User: A histidine, the residue that gives the HPt (histidine-containing phosphotransfer) family its name, sits at the edge of this site. The target is an HPt domain-containing protein from Hyphomicrobiales, paired with a 67-residue minibinder.

Target: MVAQSACNICVNNERVMSERFDEVPPAKDAVDIDEAYLDQQTGGDRELAREIIGLYRDQVRQQYAVITGRGELRARSDAAHTLKGSSRAIGAWKVAAIVEDIEGALADPATPELEMLFQRFDAALNAADTAMRAILAARPL

Starting binder: MSREEHLEYVYEFAKSYVESGMSISIEEALKRVEEKLEEFKKQGKITEEDIALGLLLFQAYVNRLLR

Predicted complex (target, then binder):
Amino acid sequence: MVAQSACNICVNNERVMSERFDEVPPAKDAVDIDEAYLDQQTGGDRELAREIIGLYRDQVRQQYAVITGRGELRARSDAAHTLKGSSRAIGAWKVAAIVEDIEGALADPATPELEMLFQRFDAALNAADTAMRAILAARPL
Amino acid sequence: MSREEHLEYVYEFAKSYVESGMSISIEEALKRVEEKLEEFKKQGKITEEDIALGLLLFQAYVNRLLR
Repeated sequence: MVAQSACNICVNNERVMSERFDEVPPAKDAVDIDEAYLDQQTGGDRELAREIIGLYRDQVRQQYAVITGRGELRARSDAAHTLKGSSRAIGAWKVAAIVEDIEGALADPATPELEMLFQRFDAALNAADTAMRAILAARPL
Repeated sequence: MSREEHLEYVYEFAKSYVESGMSISIEEALKRVEEKLEEFKKQGKITEEDIALGLLLFQAYVNRLLR
């Protein structure tokens, strides 16, 4: 189990979130998976959306190993580029943003910023995985 | 309108692929889907994100059709 359940999915409860977000957080950055966007992209087909989520999770595991590994820089950069596109395709905006920063940082992999970016990458992936697990566990009706 | 055309292609290719008994590898099938989606992108009909979604959809459709 790679996900750490430090946070639940309640961050997307915008109508009542003033109590959970005493400060006024940016609303569009509150979600880890933009389910409305994914629903639009799959034409409202919830089973298809769940299948896509499962496939994306497989891709994350594959690309994560390459991105954070010690292989050829070109292969690592290509993996980051691929994951960025897939993340945007399903509405994982926070993952897409951090992997874009990693893609840029791989131009100079000795940069001290890369380790911090990987920490943020892990955090974004854990949060996204919690949201994806909730989508997969939702009762189909 | 052009978004619907590439989605129809992806579904129909997945259906044909499964009906043929998956006569080529899934890796080769994905390559062909990607090449076609790149053609749609060169025509200005879809974006890079649409290609990424299309490849996920192809795999999802294949999985659905096999069940």

How do they meet?

Advisor: Every structure and outcome here is a computer prediction, not a measurement. The binder's third helix lies across the target's hydrophobic L48, I52 and L55. On either side, binder E49 and R64 form salt bridges with target R88 and D45, respectively. Each trial is compared with the parent, the best design so far.

User: What does Y61->W do in that helix?

Advisor: The predicted effect is neutral, so the parent stays. Either ring rests against target L48, and binder R67 gains a salt bridge to target E51 without a net benefit.

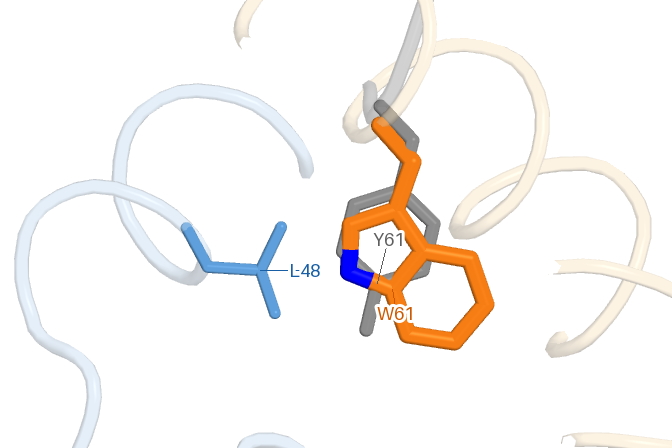
Y61->W beside target L48, with the old side chain gray, the new one orange and the target blue. Only one of the repeated predictions is pictured each time, with dashes for its possible hydrogen bonds; the text counts only contacts that most of the models share.

User: And nearby Q59->F?

Advisor: It has a strongly negative predicted effect. Phenylalanine touches target L55 as glutamine does, and binder R67 again pairs with target E51. These contacts don't explain the loss.

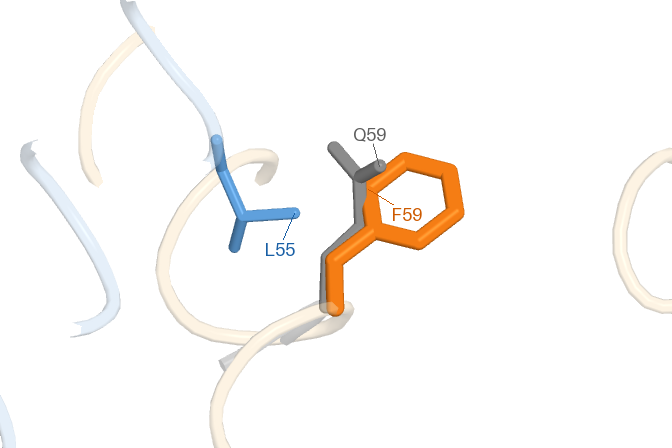
Q59->F with target L55.

User: What about L56->A, midway along the helix?

Advisor: The predicted effect is large and negative. Leucine spans target I52 and L55, whereas alanine reaches only I52. The lost hydrophobic coverage probably matters, and the bridge from binder R67 to target E51 doesn't compensate.

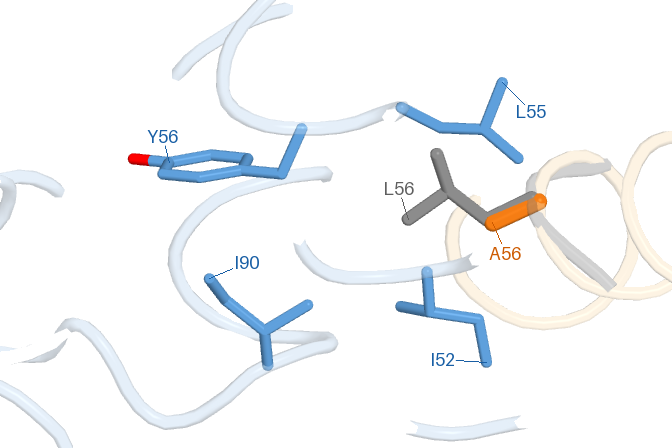
L56->A among target I52, L55, Y56 and I90.

User: How does E49->I/R64->Q fare, changing both salt bridges?

Advisor: It comes out neutral and isn't kept. Isoleucine gives up the charge pair but lies against target R88 and A89. Glutamine loses the bridge to target D45 and only grazes E47 and L48. The bridges may be dispensable, or one mutation may offset the other.

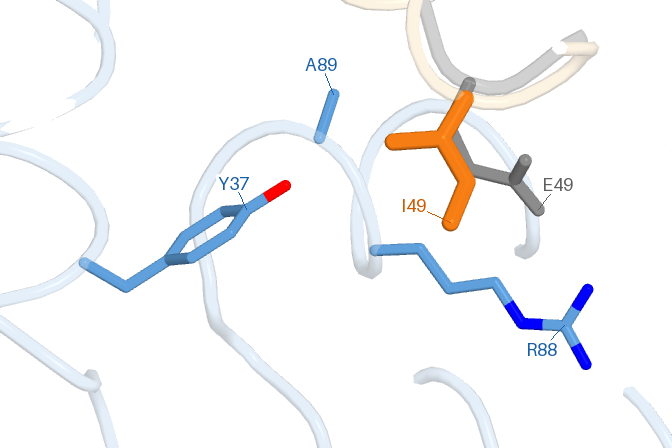
E49->I with target Y37, R88 and A89.

User: What happens with L57->A?

Advisor: The predicted effect is positive, and this becomes the parent. Leucine in the third helix presses against target L48 and I52, which alanine hardly reaches. Meanwhile, R3 and L7 in the binder's first helix gain contact with target Q41 and T42, respectively. Removing bulk plausibly lets that helix settle against the target.

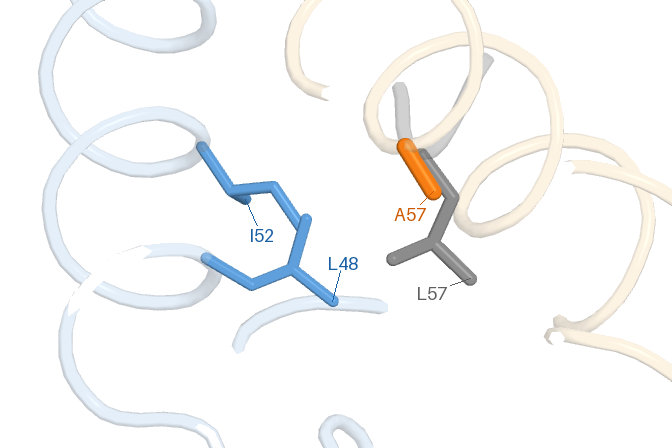
L57->A beside target L48 and I52.

User: From there, what does E49->Y/L56->W do?

Advisor: Its predicted effect is strongly negative. Tyrosine extends from target R88 to G85 and A89, while tryptophan adds target Y56 and Q59 to I52 and L55. Binder L53 gains target I52, but binder A52 leaves target G85 and binder Q59 leaves target L55. The rings may shift the helix, though this trial can't separate their effects.

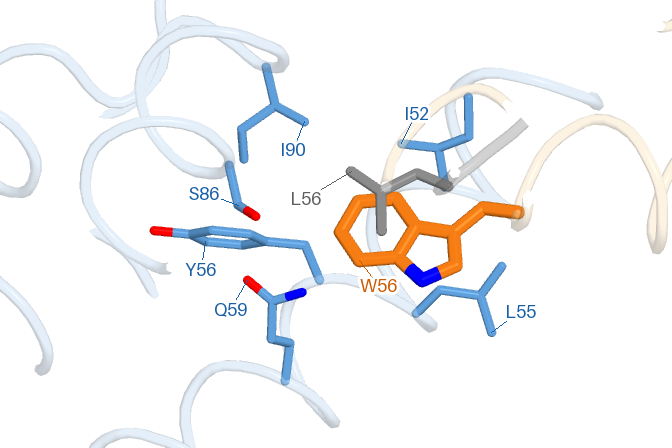
L56->W among target I52, L55, Y56, Q59, S86 and I90.

User: And E35->K, in the second helix?

Advisor: The prediction is neutral, leaving the parent in place. Neither side chain has a lasting contact with the target, which probably explains why reversing the charge matters little.

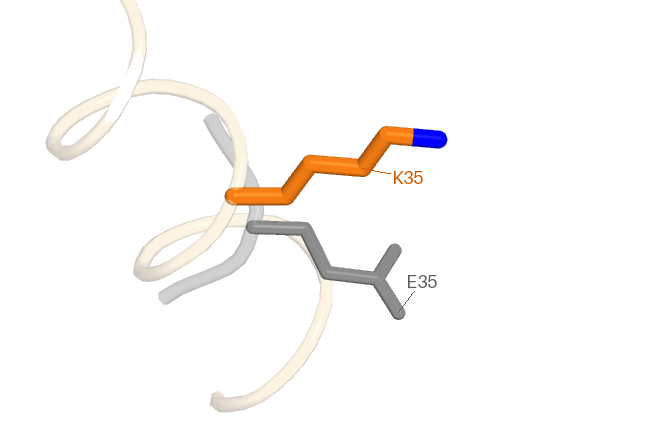
E35->K, with no target residue close enough to draw.

User: What about A60->V, back in the third helix?

Advisor: Here the predicted effect is negative. Alanine touches target E51, while valine also meets L48, I52 and L55, and binder R64 gains a bridge to target E51. More contacts need not mean a better fit: branched valine may crowd this spot, and it favors helices less than alanine does.

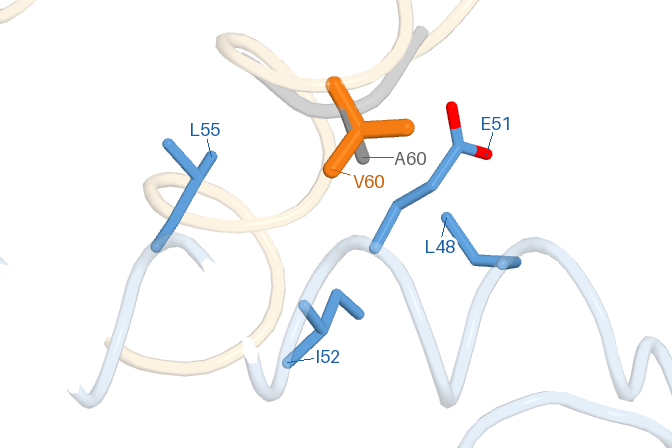
A60->V among target L48, E51, I52 and L55.

User: How does R3->V/A60->L compare with the parent?

Advisor: The predicted effect is sharply negative. In the parent, binder R3 hydrogen-bonds to target Q41 and binder A60 touches target E51. The variant can't be placed reliably, so its contacts are unknown. Losing the hydrogen bond, crowding by leucine, or both could be responsible.

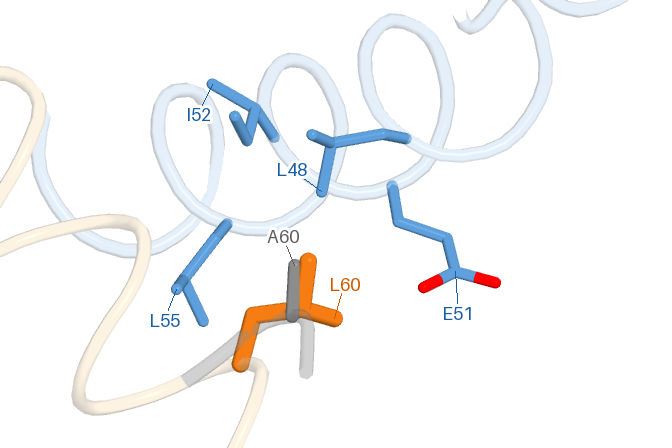
A60->L with target L48, E51, I52 and L55.

User: And M22->Y/Q59->E?

Advisor: This pair is neutral and isn't carried forward. Binder position 22, in a loop, has no steady target contact either way. Glutamate keeps glutamine's contact with target L55, and binder L7 picks up target L48. Given the phenylalanine result, binder position 59 may prefer a flexible, polar side chain.

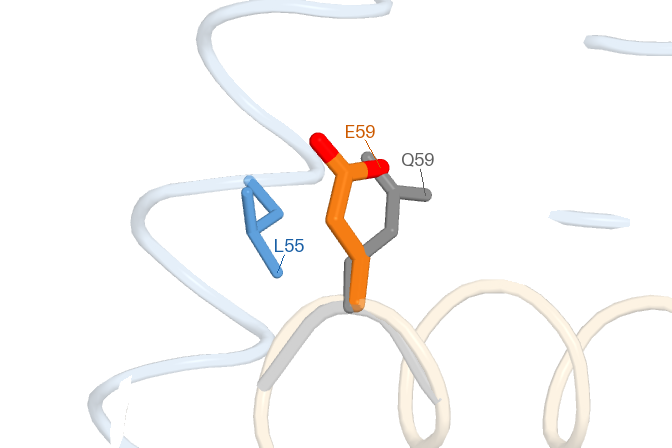
Q59->E beside target L55.

User: What does I26->L do?

Advisor: The predicted effect is neutral, so isoleucine stays. Both isomers sit in the second helix without engaging the target. Binder L7 again reaches target L48, with no evident gain.

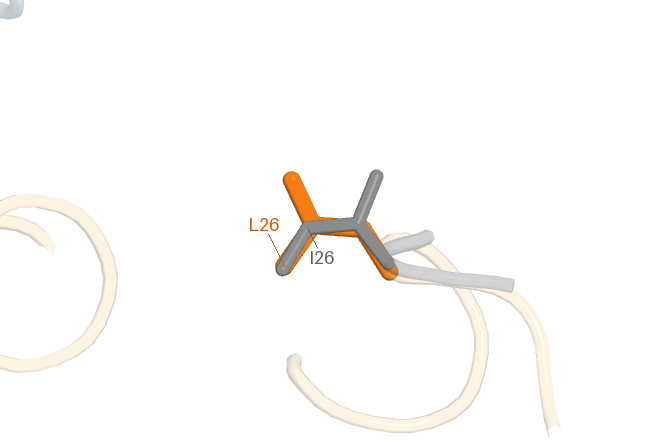
I26->L, with no target residue within drawing range.

User: What about a charge there, I26->E?

Advisor: That is neutral too, and the parent stands. Glutamate also makes no stable target contact. This says little about how well the binder folds on its own.

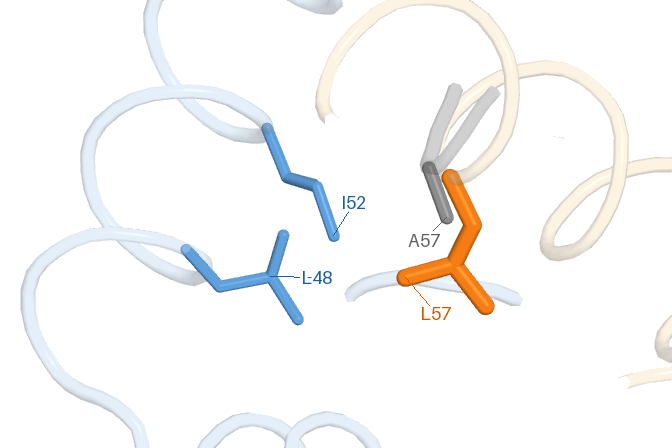
I26->E, with no target residue near enough to show.

User: How does E48->S/A57->L turn out?

Advisor: The pair has a negative predicted effect. Serine, early in the third helix, loses glutamate's hydrogen bond to the site's histidine, target H81. Leucine regains target L48 and I52, while binder R3 and L7 lose their packing against target Q41 and T42. That mirrors L57->A and suggests bulk holds the first helix away, though the lost hydrogen bond may contribute.

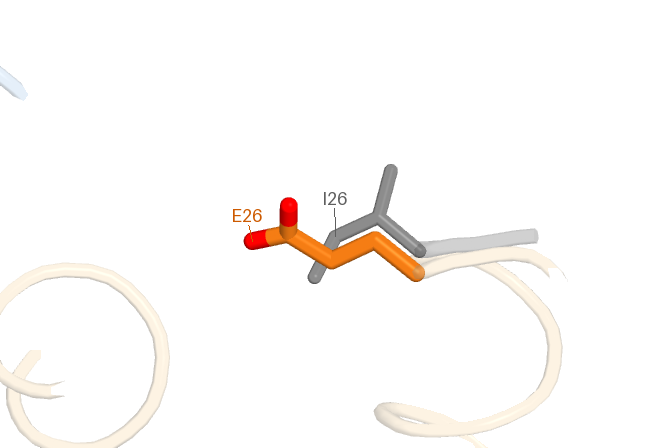
A57->L beside target L48 and I52.

User: And E49->Y alone?

Advisor: Its predicted effect is negative. Tyrosine keeps contact with target R88 and adds W93, but removes a charge complementary to arginine. Since uncharged isoleucine is tolerated in an earlier pair, the ring's size may be the trouble. The larger loss with E49->Y/L56->W suggests that tryptophan adds harm of its own.

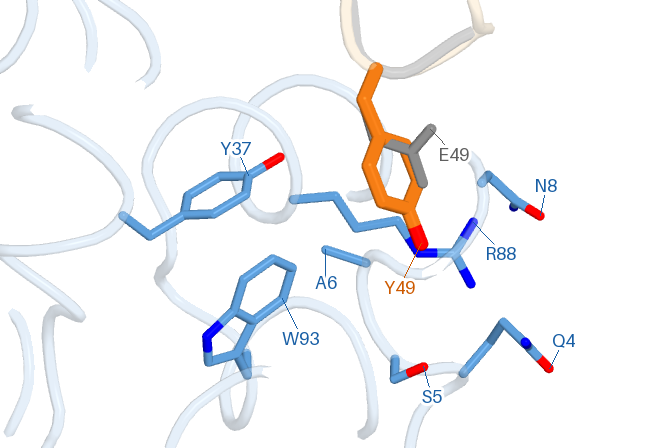
E49->Y, with the old binder laid onto the new pose, near target residues including Y37, R88 and W93.

User: What happens with L53->A?

Advisor: A large negative effect is predicted. Leucine in the third helix leans on target Q41, whereas alanine touches target A89 instead. The longer side chain probably fills space that a methyl group cannot.

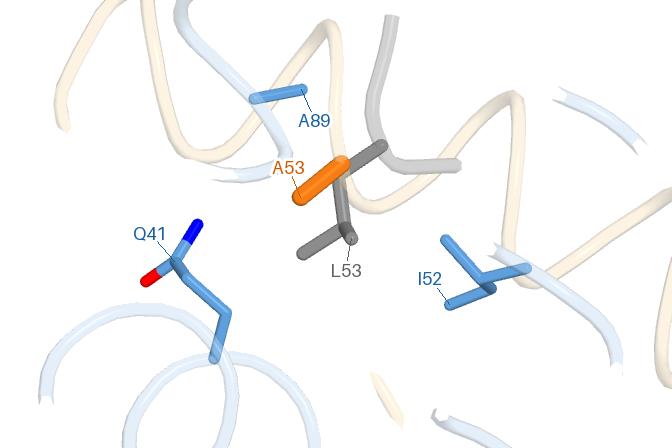
L53->A with target Q41, I52 and A89.

User: What about E4->K/V33->L, in the first and second helices?

Advisor: The predicted effect is positive, making this the new parent. Neither position holds a target contact before or after, but binder L7 gains target L48 and binder R64 bridges to target E51. Both contacts also appear in trials without improvement, so they don't settle the cause. An indirect change in charge or helix packing is possible, and neither mutation can take sole credit.

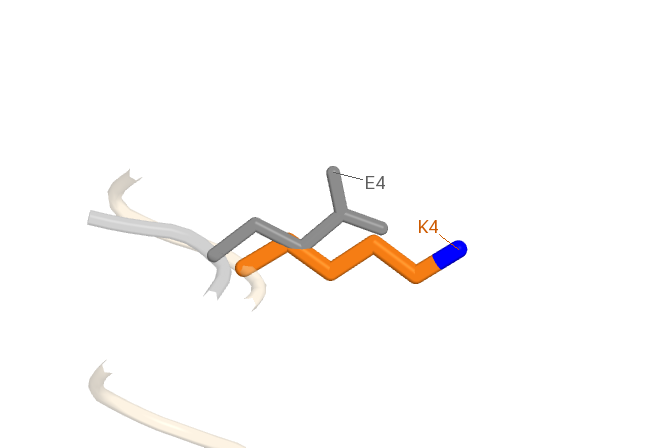
E4->K, with no target residue close enough to appear.

User: And E48->W/A57->Q on that parent?

Advisor: The predicted effect is negative. Glutamate only brushes target H81 in this parent, while tryptophan covers H81, K84 and G85. Glutamine settles against target L48, but binder L7 loses that residue, and binder R3 loses its hydrogen bonds to target Q41. Bulk at binder position 57 may again displace the first helix, though tryptophan's share is unknown.

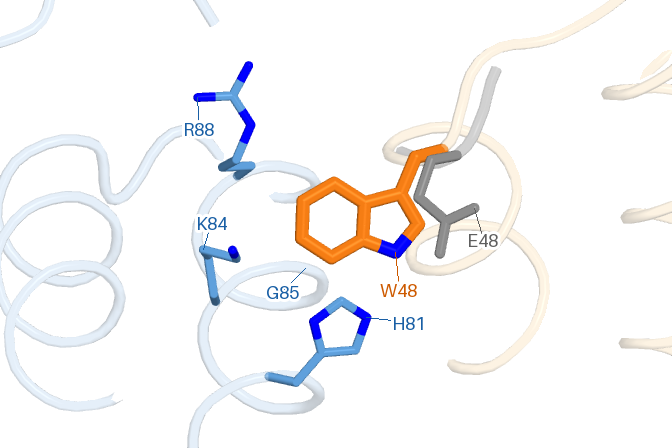
E48->W with target H81, K84, G85 and R88.

User: Which design is best overall?

Advisor: The one carrying E4->K/V33->L/L57->A, whose predicted binding is far better than the starting design's, with a confidently modelled interface.

Final binder: MSRKEHLEYVYEFAKSYVESGMSISIEEALKRLEEKLEEFKKQGKITEEDIALGLLAFQAYVNRLLR

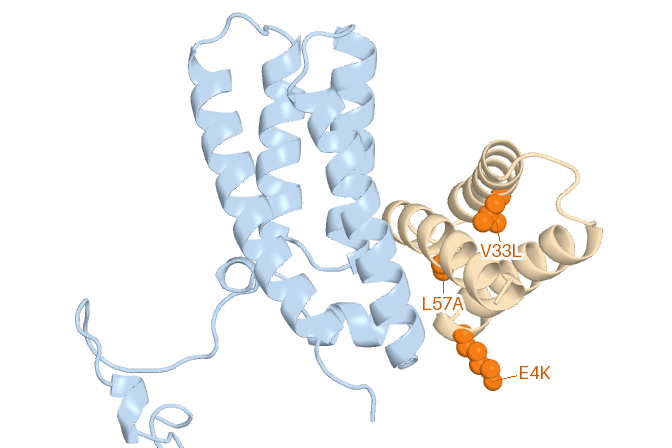
The whole final complex, with the target pale blue, the binder pale orange and side chains that differ from the start as orange spheres.

User: So what does this target want from a binder?

Advisor: The predictions favor a helix with leucine at binder positions 53 and 56, the first against target Q41 and the second across target I52 and L55. Alanine at either is very costly. They also favor alanine at binder positions 57 and 60. The small residue at 57 appears to let the first helix join in, with binder R3 hydrogen-bonding to target Q41 and binder L7 covering target T42 and L48.

Around that core, the predictions favor glutamine or glutamate at binder position 59 and accept tyrosine or tryptophan at 61. Binder E49 pairs with target R88, binder R64 with target D45 and E51, and binder R67 with target E51, though no trial shows these bridges to be essential.

The changes to avoid in the binder are extra bulk at 57 or 60, phenylalanine at 59, tyrosine at 49 and probably tryptophan at 56. Predicted binding here seems to depend more on letting both helices sit close than on adding contacts through larger side chains.